# An antibody Fv against a bacterial HicB family protein

A tryptophan lies on a strand of our target, a bacterial HicB family protein, offering its broad ring to an antibody Fv. Nothing here comes from a binding experiment: structures and outcomes alike are computed.

Target: MSFTAVYEPAAEGGFTCWVEEIPAAISEGDTIEEAESNLMNALKLVLECQRELSDQTRSPASLKRSLELAAA

Starting design: VH: EVQLVESGGGVVQPGRSLRLSCAASGFTFSGYFMHWVRQAPGKGLEWVAVIYPDGSTKYYADSVKGRFTISRDNSKSTLYLQMNNLRAEDTAVYYCARLSQRGGKSPSGILITLDYWGQGTLVTVSS VL: QSVLTQPPSVSAAPGQKVTISCSGSSSNIGYVGVSWYQQLPGTAPKLLIYDNKPGSSGIPDRFSGSKSGTSATLGITGLQTGDEADYYCGTLDLILFGLVFGGGTKLTVL

Co-folded model of the target and the binder:
Amino acid sequence: MSFTAVYEPAAEGGFTCWVEEIPAAISEGDTIEEAESNLMNALKLVLECQRELSDQTRSPASLKRSLELAAA
Amino acid sequence: EVQLVESGGGVVQPGRSLRLSCAASGFTFSGYFMHWVRQAPGKGLEWVAVIYPDGSTKYYADSVKGRFTISRDNSKSTLYLQMNNLRAEDTAVYYCARLSQRGGKSPSGILITLDYWGQGTLVTVSS
Amino acid sequence: QSVLTQPPSVSAAPGQKVTISCSGSSSNIGYVGVSWYQQLPGTAPKLLIYDNKPGSSGIPDRFSGSKSGTSATLGITGLQTGDEADYYCGTLDLILFGLVFGGGTKLTVL
Repeated sequence: MSFTAVYEPAAEGGFTCWVEEIPAAISEGDTIEEAESNLMNALKLVLECQRELSDQTRSPASLKRSLELAAA
Repeated sequence: EVQLVESGGGVVQPGRSLRLSCAASGFTFSGYFMHWVRQAPGKGLEWVAVIYPDGSTKYYADSVKGRFTISRDNSKSTLYLQMNNLRAEDTAVYYCARLSQRGGKSPSGILITLDYWGQGTLVTVSS
Repeated sequence: QSVLTQPPSVSAAPGQKVTISCSGSSSNIGYVGVSWYQQLPGTAPKLLIYDNKPGSSGIPDRFSGSKSGTSATLGITGLQTGDEADYYCGTLDLILFGLVFGGGTKLTVL
């Protein structure tokens, strides 16, 4: 399973970019390579935030187990 | 030189519809995320909606979901807000605003800043 | 109420310093920066500060921003009567999927 990155050329040069599947994962860069690196970091931060919030709000009585999706 | 000019505000009865426009100039409109933000008289700022540069993705505040539609016409450099089933609590000055592209080199990399705002257009919903 | 918490008002004499606080959470200020907007009476909001940097080249150095944990602060030194305005903090909330603002702080210069 993978995410879809979209890159849009910016007027001043470079790119604006976002992950279609994940709200808030929005970034930019001077080249596609830089934009992709920045977007990967933004995506990681969004996912880390979601995990941290889940950890903070989970009921003490809850059980958790890891789920592994097939490698893409 | 960046300019954003809203229009289409007015007085309407509850349950009616209104369409706002925002004419953009001085920048390449199609490259920017665009937002609507509103401000009820004497109140603070409330985010309404965002549309992505290519129009592919849109998000709305819970208070307007299902009633408002954000759209854009990149060939005309114009942002729109279609407001249906208007309520008294929708009374506000509506601003269009541009998401800045200056965040990509910081460690966070996430863009958050509205760097240019229009003058606003007033929508009054009264019975 | 508003997702970000600001004091409703602050005041100080001309020439003094004032700070305006903005309290958020780990889903917004904790992970991303914050922006500050100035709204002079009868006008649209204007970008003042992006994180700890001026939003444009015309912003005087006496405006500054800082962030610690899940809170942010706007600092204004050398207060002038022309600084009387409403000040809003704003950022992106990574869980709510949208921009969020503080309730605004009215600055009065006495």

Numbering runs sequentially along each chain, not by an antibody scheme. Each variant is built on, and compared with, the current lead, which is initially the starting design.

## The rim of the site

Weaker or stronger: the binder with heavy-chain G103R and light-chain S27R and F97N? G103 grazes target E28, S27 grazes target C49, and F97 rests on target P23.

Result: Neither; predicted binding barely shifts, so the lead stays. The arginines only brush the same neighbours, and N97 skims target P23 and A24. The added charges apparently find no firm partner.

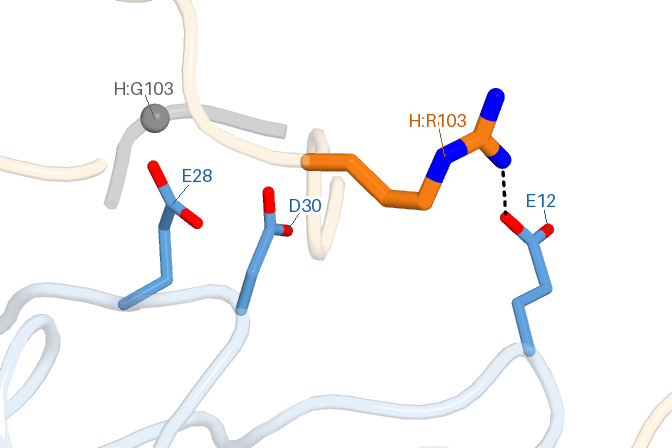
Heavy-chain G103R near target E12, E28 and D30, with the old side chain gray, the new one orange and the target blue. Only one of the repeated predictions is pictured each time, with dashes for its possible hydrogen bonds; the description keeps to bonds found in a majority of the models.

True or false: heavy-chain T28L and I110P with light-chain S27T weaken binding? T28 touches target A11, I110 lies against target A42 and L45, and S27 grazes target C49.

Result: True, as predicted, and no reliable pose emerges. Proline may distort CDR-H3 and withdraw a hydrophobic contact from the helix, but that is conjecture.

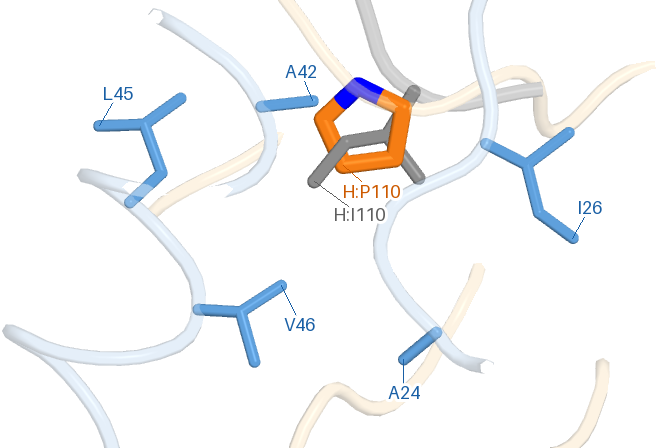
Heavy-chain I110P with target I26, A42 and L45.

Are heavy-chain D54N and light-chain Y31R and F97Q a good idea for binding? D54 meets target W18, and F97 target P23. Y31 covers target L45, E48 and C49 and hydrogen-bonds to E52.

Result: A good idea; predicted affinity rises, and all three swaps enter the lead. R31 keeps target C49 and forms a salt bridge with E52. Q97 adds a hydrogen bond to the target's A24 backbone, while N54 only brushes target E8. The new polar pairings plausibly help, though neither is isolated.

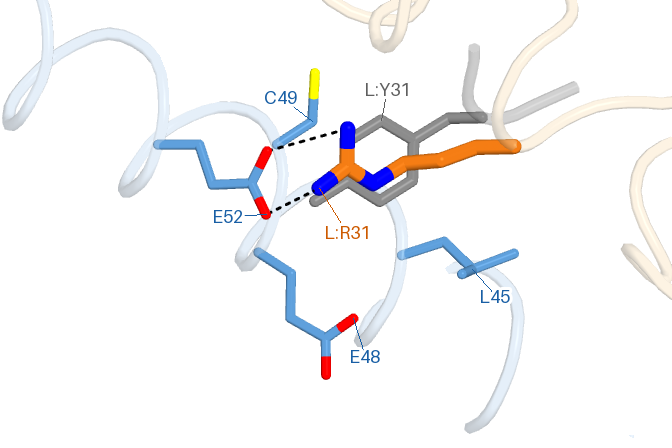
Light-chain Y31R with target L45, E48, C49 and E52.

## The strands around target W18 and I26

How does predicted affinity change with heavy-chain F33M, G109S and L111F? F33 spans target T16, W18 and I26. G109 bonds through its backbone to target S27, and L111 pairs backbone to backbone with target I26.

Result: It falls. S109 keeps its bond, but M33 loses target T16, and F111 leans on target E28 without the I26 pairing. The ring may fit poorly along this strand.

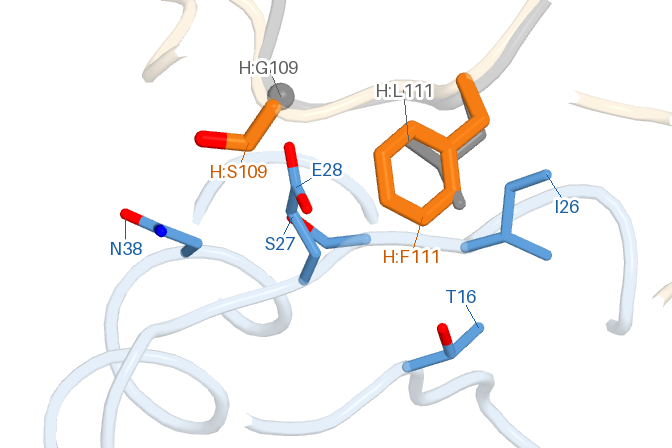
Heavy-chain L111F and G109S beside target I26, S27 and E28.

Should we prioritize heavy-chain F33W, Y59N and L111A? F33 and L111 sit on the strands as before, and Y59 rests on target P23.

Result: No; predicted binding drops sharply, leaving no trustworthy pose. Enlarging one packing residue while shrinking two others may spoil the fit.

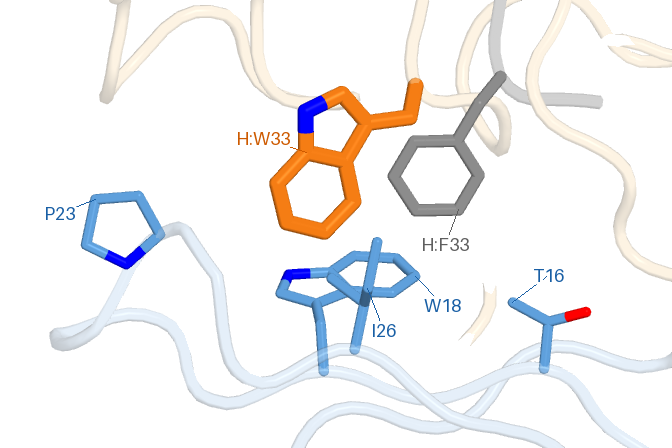
Heavy-chain F33W with target T16, W18 and I26.

Weaker or stronger: heavy-chain Y32V, F33V and P53R? Y32 touches target A11, F33 covers target T16, W18 and I26, and P53 meets W18.

Result: Weaker, in the prediction. R53 gains a salt bridge with target E8, but V32 has no steady contact and V33 scarcely reaches target I26. The bridge seemingly cannot repay the lost aromatic packing.

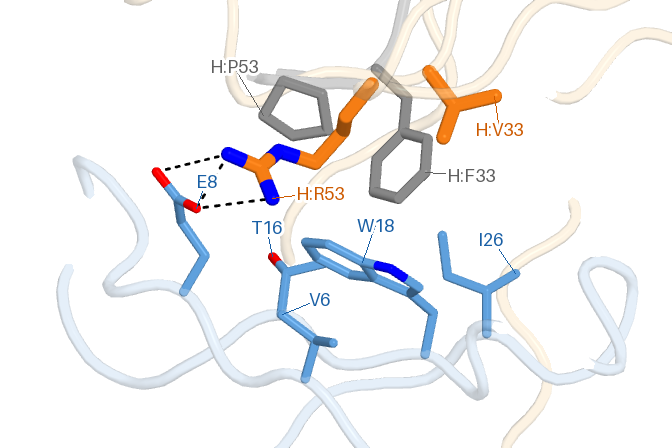
Heavy-chain P53R and F33V with target E8, W18 and I26.

True or false: heavy-chain L111W with light-chain I95V weakens binding? L111 pairs with target I26, and I95 lies across target C49, Q50 and L53.

Result: True; modelled binding weakens. W111 loses the backbone pairing, as phenylalanine did, and V95 retains only target L53. One seems too bulky, the other too short.

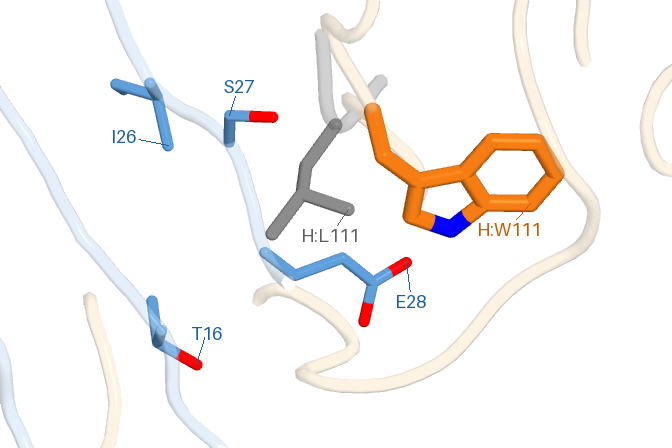
Heavy-chain L111W beside target I26, S27 and E28.

Good idea or bad: heavy-chain G31S, K105R and L111N? G31 has no steady contact, K105 now only skims target E28 and E34, and L111 pairs with target I26.

Result: Good; predicted affinity rises, and all three are carried forward. S31 bonds to the target's A11 backbone, and R105 forms a salt bridge with target D30. N111 preserves the pairing and adds a hydrogen bond to target E28. Heavy-chain Y32, R98 and Q101 also engage target E12, suggesting that a wider polar network suits this acidic flank.

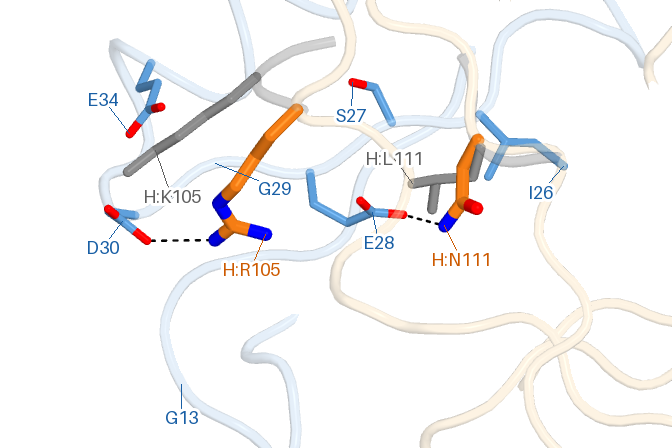
Heavy-chain L111N and K105R with target I26, E28, G29 and D30.

## The target's loops and helix

What happens to predicted affinity with heavy-chain Y32S and light-chain S26T and Q97R? Y32 bonds to target E12, S26 grazes target C49 and E52, and Q97 bonds to the target's A24 backbone.

Result: It falls. S32 and T26 make no steady contact, and R97 loses the A24 bond. Heavy-chain R98 also releases target E12. Serine is probably too short to replace the tyrosine.

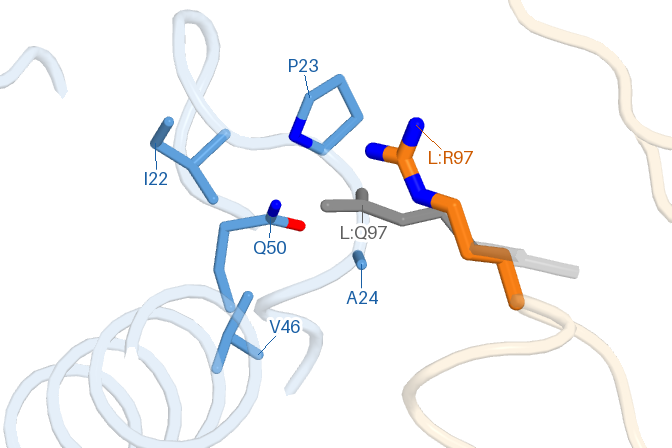
Light-chain Q97R near target P23 and A24.

Do heavy-chain P107T and light-chain S27T and I95V deserve priority? P107's backbone bonds to target N41, S27 grazes target C49, and I95 covers target C49, Q50 and L53.

Result: No; binding is expected to weaken. T27 settles against target C49, but T107 loses its bond and V95 again holds only L53. Proline's rigidity and isoleucine's extra carbon may both matter.

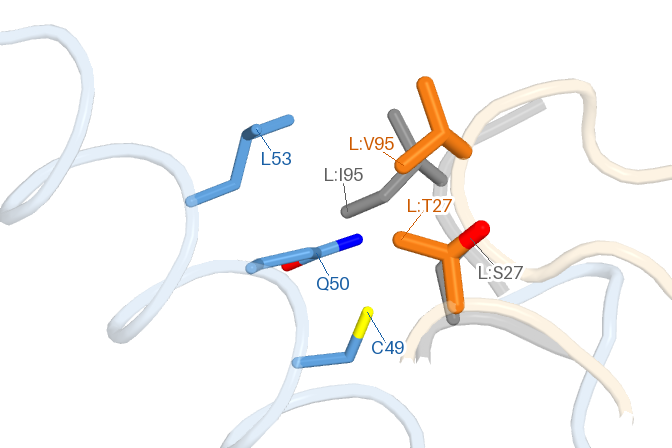
Light-chain I95V and S27T with target C49, Q50 and L53.

Weaker or stronger: heavy-chain S56G, R105K and N111L? S56 has no steady contact, R105 pairs with target D30, and N111 bonds to target I26 and E28.

Result: Neither; predicted binding holds, and the lead stays. G56 remains uninvolved, K105 finds target E34, and L111 keeps the backbone pairing. Some bonds to target A11 and E12 vanish without evident cost. This cautions against crediting the earlier gain to R105 or N111.

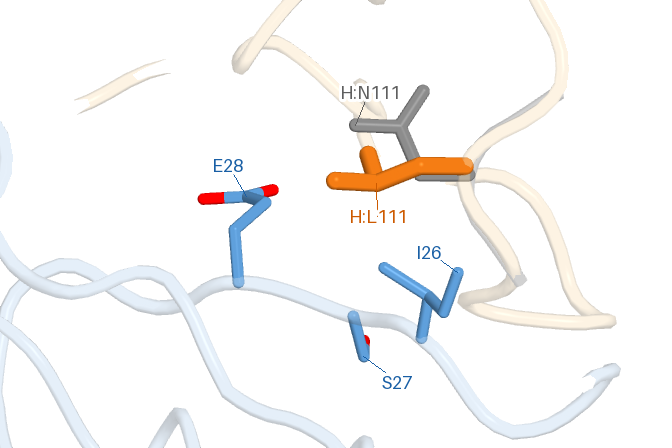
Heavy-chain N111L beside target I26, S27 and E28.

True or false: heavy-chain Q101K with light-chain L94I and Q97W weakens binding? Q101 bonds to the target backbone at A11 and E12, and Q97 at A24. L94 lies on target L45, V46 and C49.

Result: True, and the predicted loss is large. K101 shifts to the target's E8 backbone, I94 loses target V46, and W97 touches A24 without bonding. The glutamine amides may suit these exposed backbone groups better.

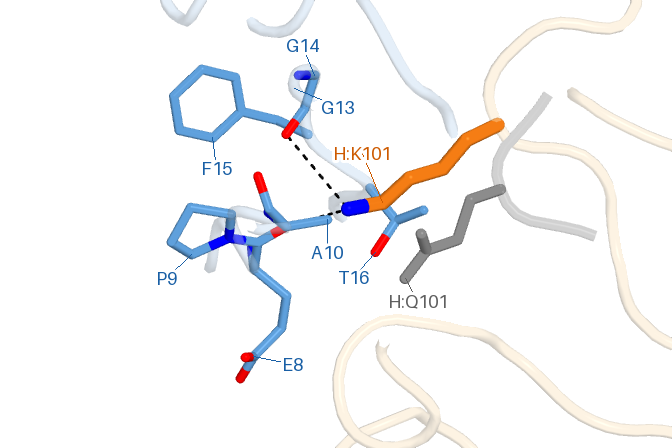
Heavy-chain Q101K with target E8, A10 and T16.

## The heavy-chain loops over the strands

Good idea or bad: heavy-chain G104R and P107Y? G104's backbone bonds to target S27 and E28, and P107's to target N41.

Result: Bad; predicted binding drops. R104 merely brushes target E28, and Y107 has no steady contact. Glycine and proline probably shape the turn that presents those bonds.

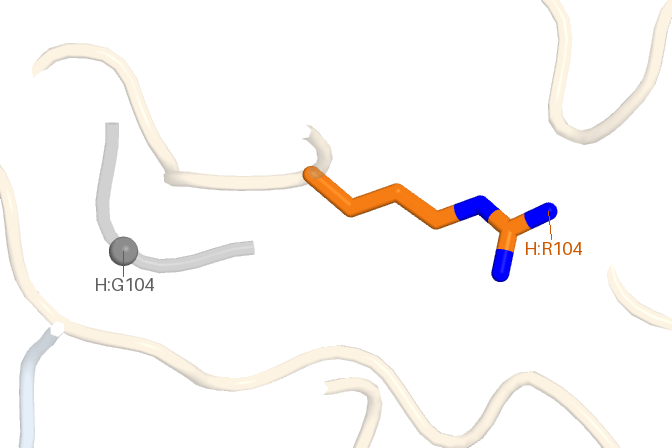
Heavy-chain G104R, with no target residue near enough to draw.

How does predicted affinity respond to heavy-chain P53A and G104S? P53 rests on target W18, and G104 bonds to target S27 and E28.

Result: It falls steeply. A53 leaves target W18. S104 adds a bond to target E28 but loses S27, and several bonds to target A11 and E12 disappear. Even small changes may reseat these loops.

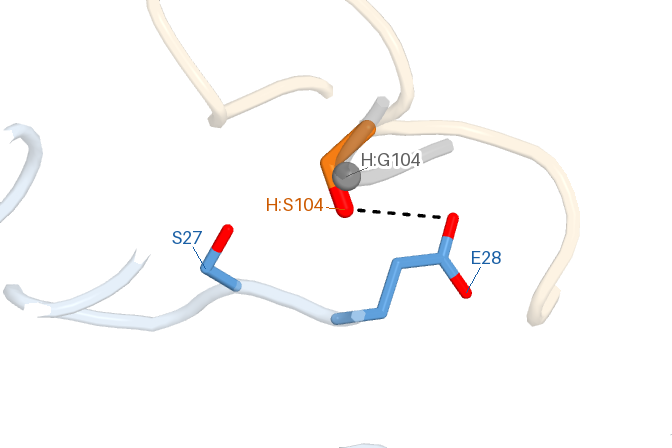
Heavy-chain G104S beside target S27 and E28.

Should we prioritize heavy-chain G109R and N111Q? G109's backbone bonds to target S27, and N111 bonds to target I26 and E28.

Result: No; modelled binding falls, although R109 gains salt bridges with target E28 and E34. Both backbone bonds survive, but Q111 loses the E28 hydrogen bond, and bonds to target A11 and E12 go too. Similar losses were tolerated earlier, so the contacts leave this unexplained.

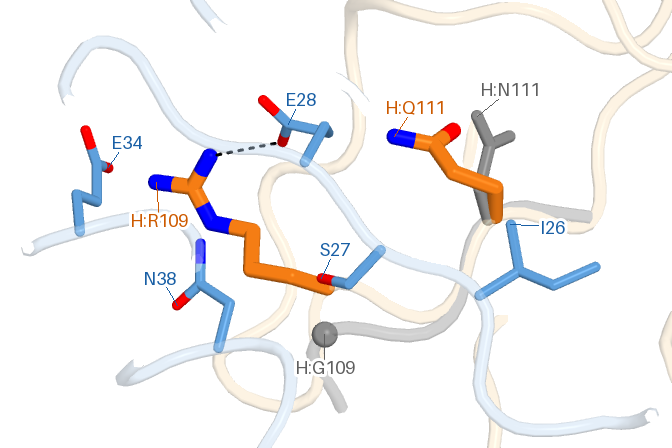
Heavy-chain G109R and N111Q with target I26, E28, E34 and N38.

## The target loop from E20 to A24

Weaker or stronger: heavy-chain Y52F, L99P and S108N? Y52 rests on target W18 and bonds to the P23 backbone. L99 grazes target I26, and S108's backbone bonds to target N41.

Result: Much weaker, by prediction. F52 still packs but lacks the bonding hydroxyl, while P99 and N108 have no steady contact. Proline may also bend the base of CDR-H3.

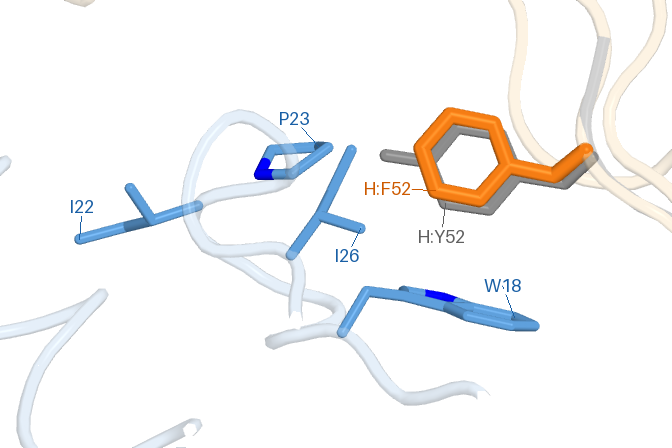
Heavy-chain Y52F with target W18, P23 and I26.

True or false: heavy-chain T57N with light-chain L92I weakens binding? T57 has no steady contact, and L92 touches target A24.

Result: False; predicted binding strengthens, and both swaps join the lead. N57 bonds to the target's E20 backbone, I92 keeps A24, and heavy-chain Y52 gains target I26. Asparagine's longer reach may explain the gain, though it is not tested alone.

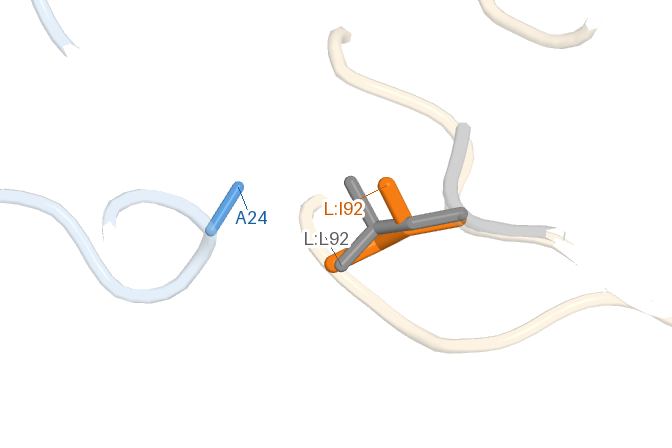
Light-chain L92I against target A24.

Good idea or bad: heavy-chain Y52F with light-chain I92L? Y52 lies on target W18 and I26 and bonds to the P23 backbone, while I92 touches target A24.

Result: Bad; predicted affinity drops. Both positions keep their packing, but the P23 bond goes, as do the bonds from heavy-chain N57 and Y59 to target E20. The hydroxyl may help hold CDR-H2 against this loop.

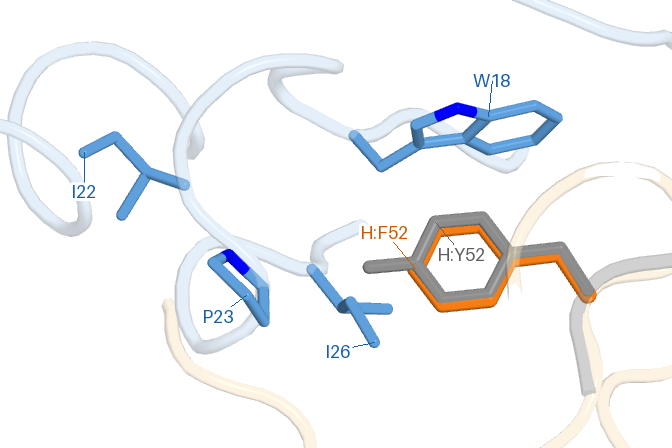
Heavy-chain Y52F near target W18, I22, P23 and I26.

## What this target wants

The best design carries heavy-chain G31S, D54N, T57N, K105R and L111N with light-chain Y31R, L92I and F97Q. It has a confidently modelled interface and is predicted to bind far better than the start.

Final design: VH: EVQLVESGGGVVQPGRSLRLSCAASGFTFSSYFMHWVRQAPGKGLEWVAVIYPNGSNKYYADSVKGRFTISRDNSKSTLYLQMNNLRAEDTAVYYCARLSQRGGRSPSGINITLDYWGQGTLVTVSS VL: QSVLTQPPSVSAAPGQKVTISCSGSSSNIGRVGVSWYQQLPGTAPKLLIYDNKPGSSGIPDRFSGSKSGTSATLGITGLQTGDEADYYCGTIDLILQGLVFGGGTKLTVL

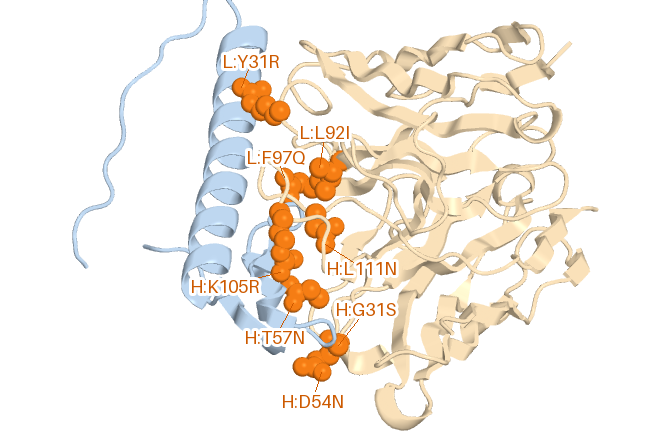
The final complex, target pale blue and binder pale orange, with side chains that differ from the start as orange spheres.

Because the swaps come in groups, each preference is an inference. Over target W18 and I26, the predictions favor heavy-chain F33, P53 and Y52, hydroxyl included. Along the target's I26–E28 strand, they favor backbone bonds from heavy-chain G104, G109 and an asparagine or leucine at 111. Heavy-chain P107 and S108 hold target N41.

On the helix, they favor aliphatic side chains at heavy-chain I110 and light-chain L94 and I95, with light-chain R31 facing target E52. The target's loops suit polar partners: heavy-chain Y32 and Q101 near A11 and E12, heavy-chain N57 at E20, and light-chain Q97 at A24.

The predictions discourage aromatic rings at heavy-chain 111, new prolines in CDR-H3, replacing heavy-chain G104, shortening light-chain I95, and adding salt bridges at the expense of existing packing or hydrogen bonds.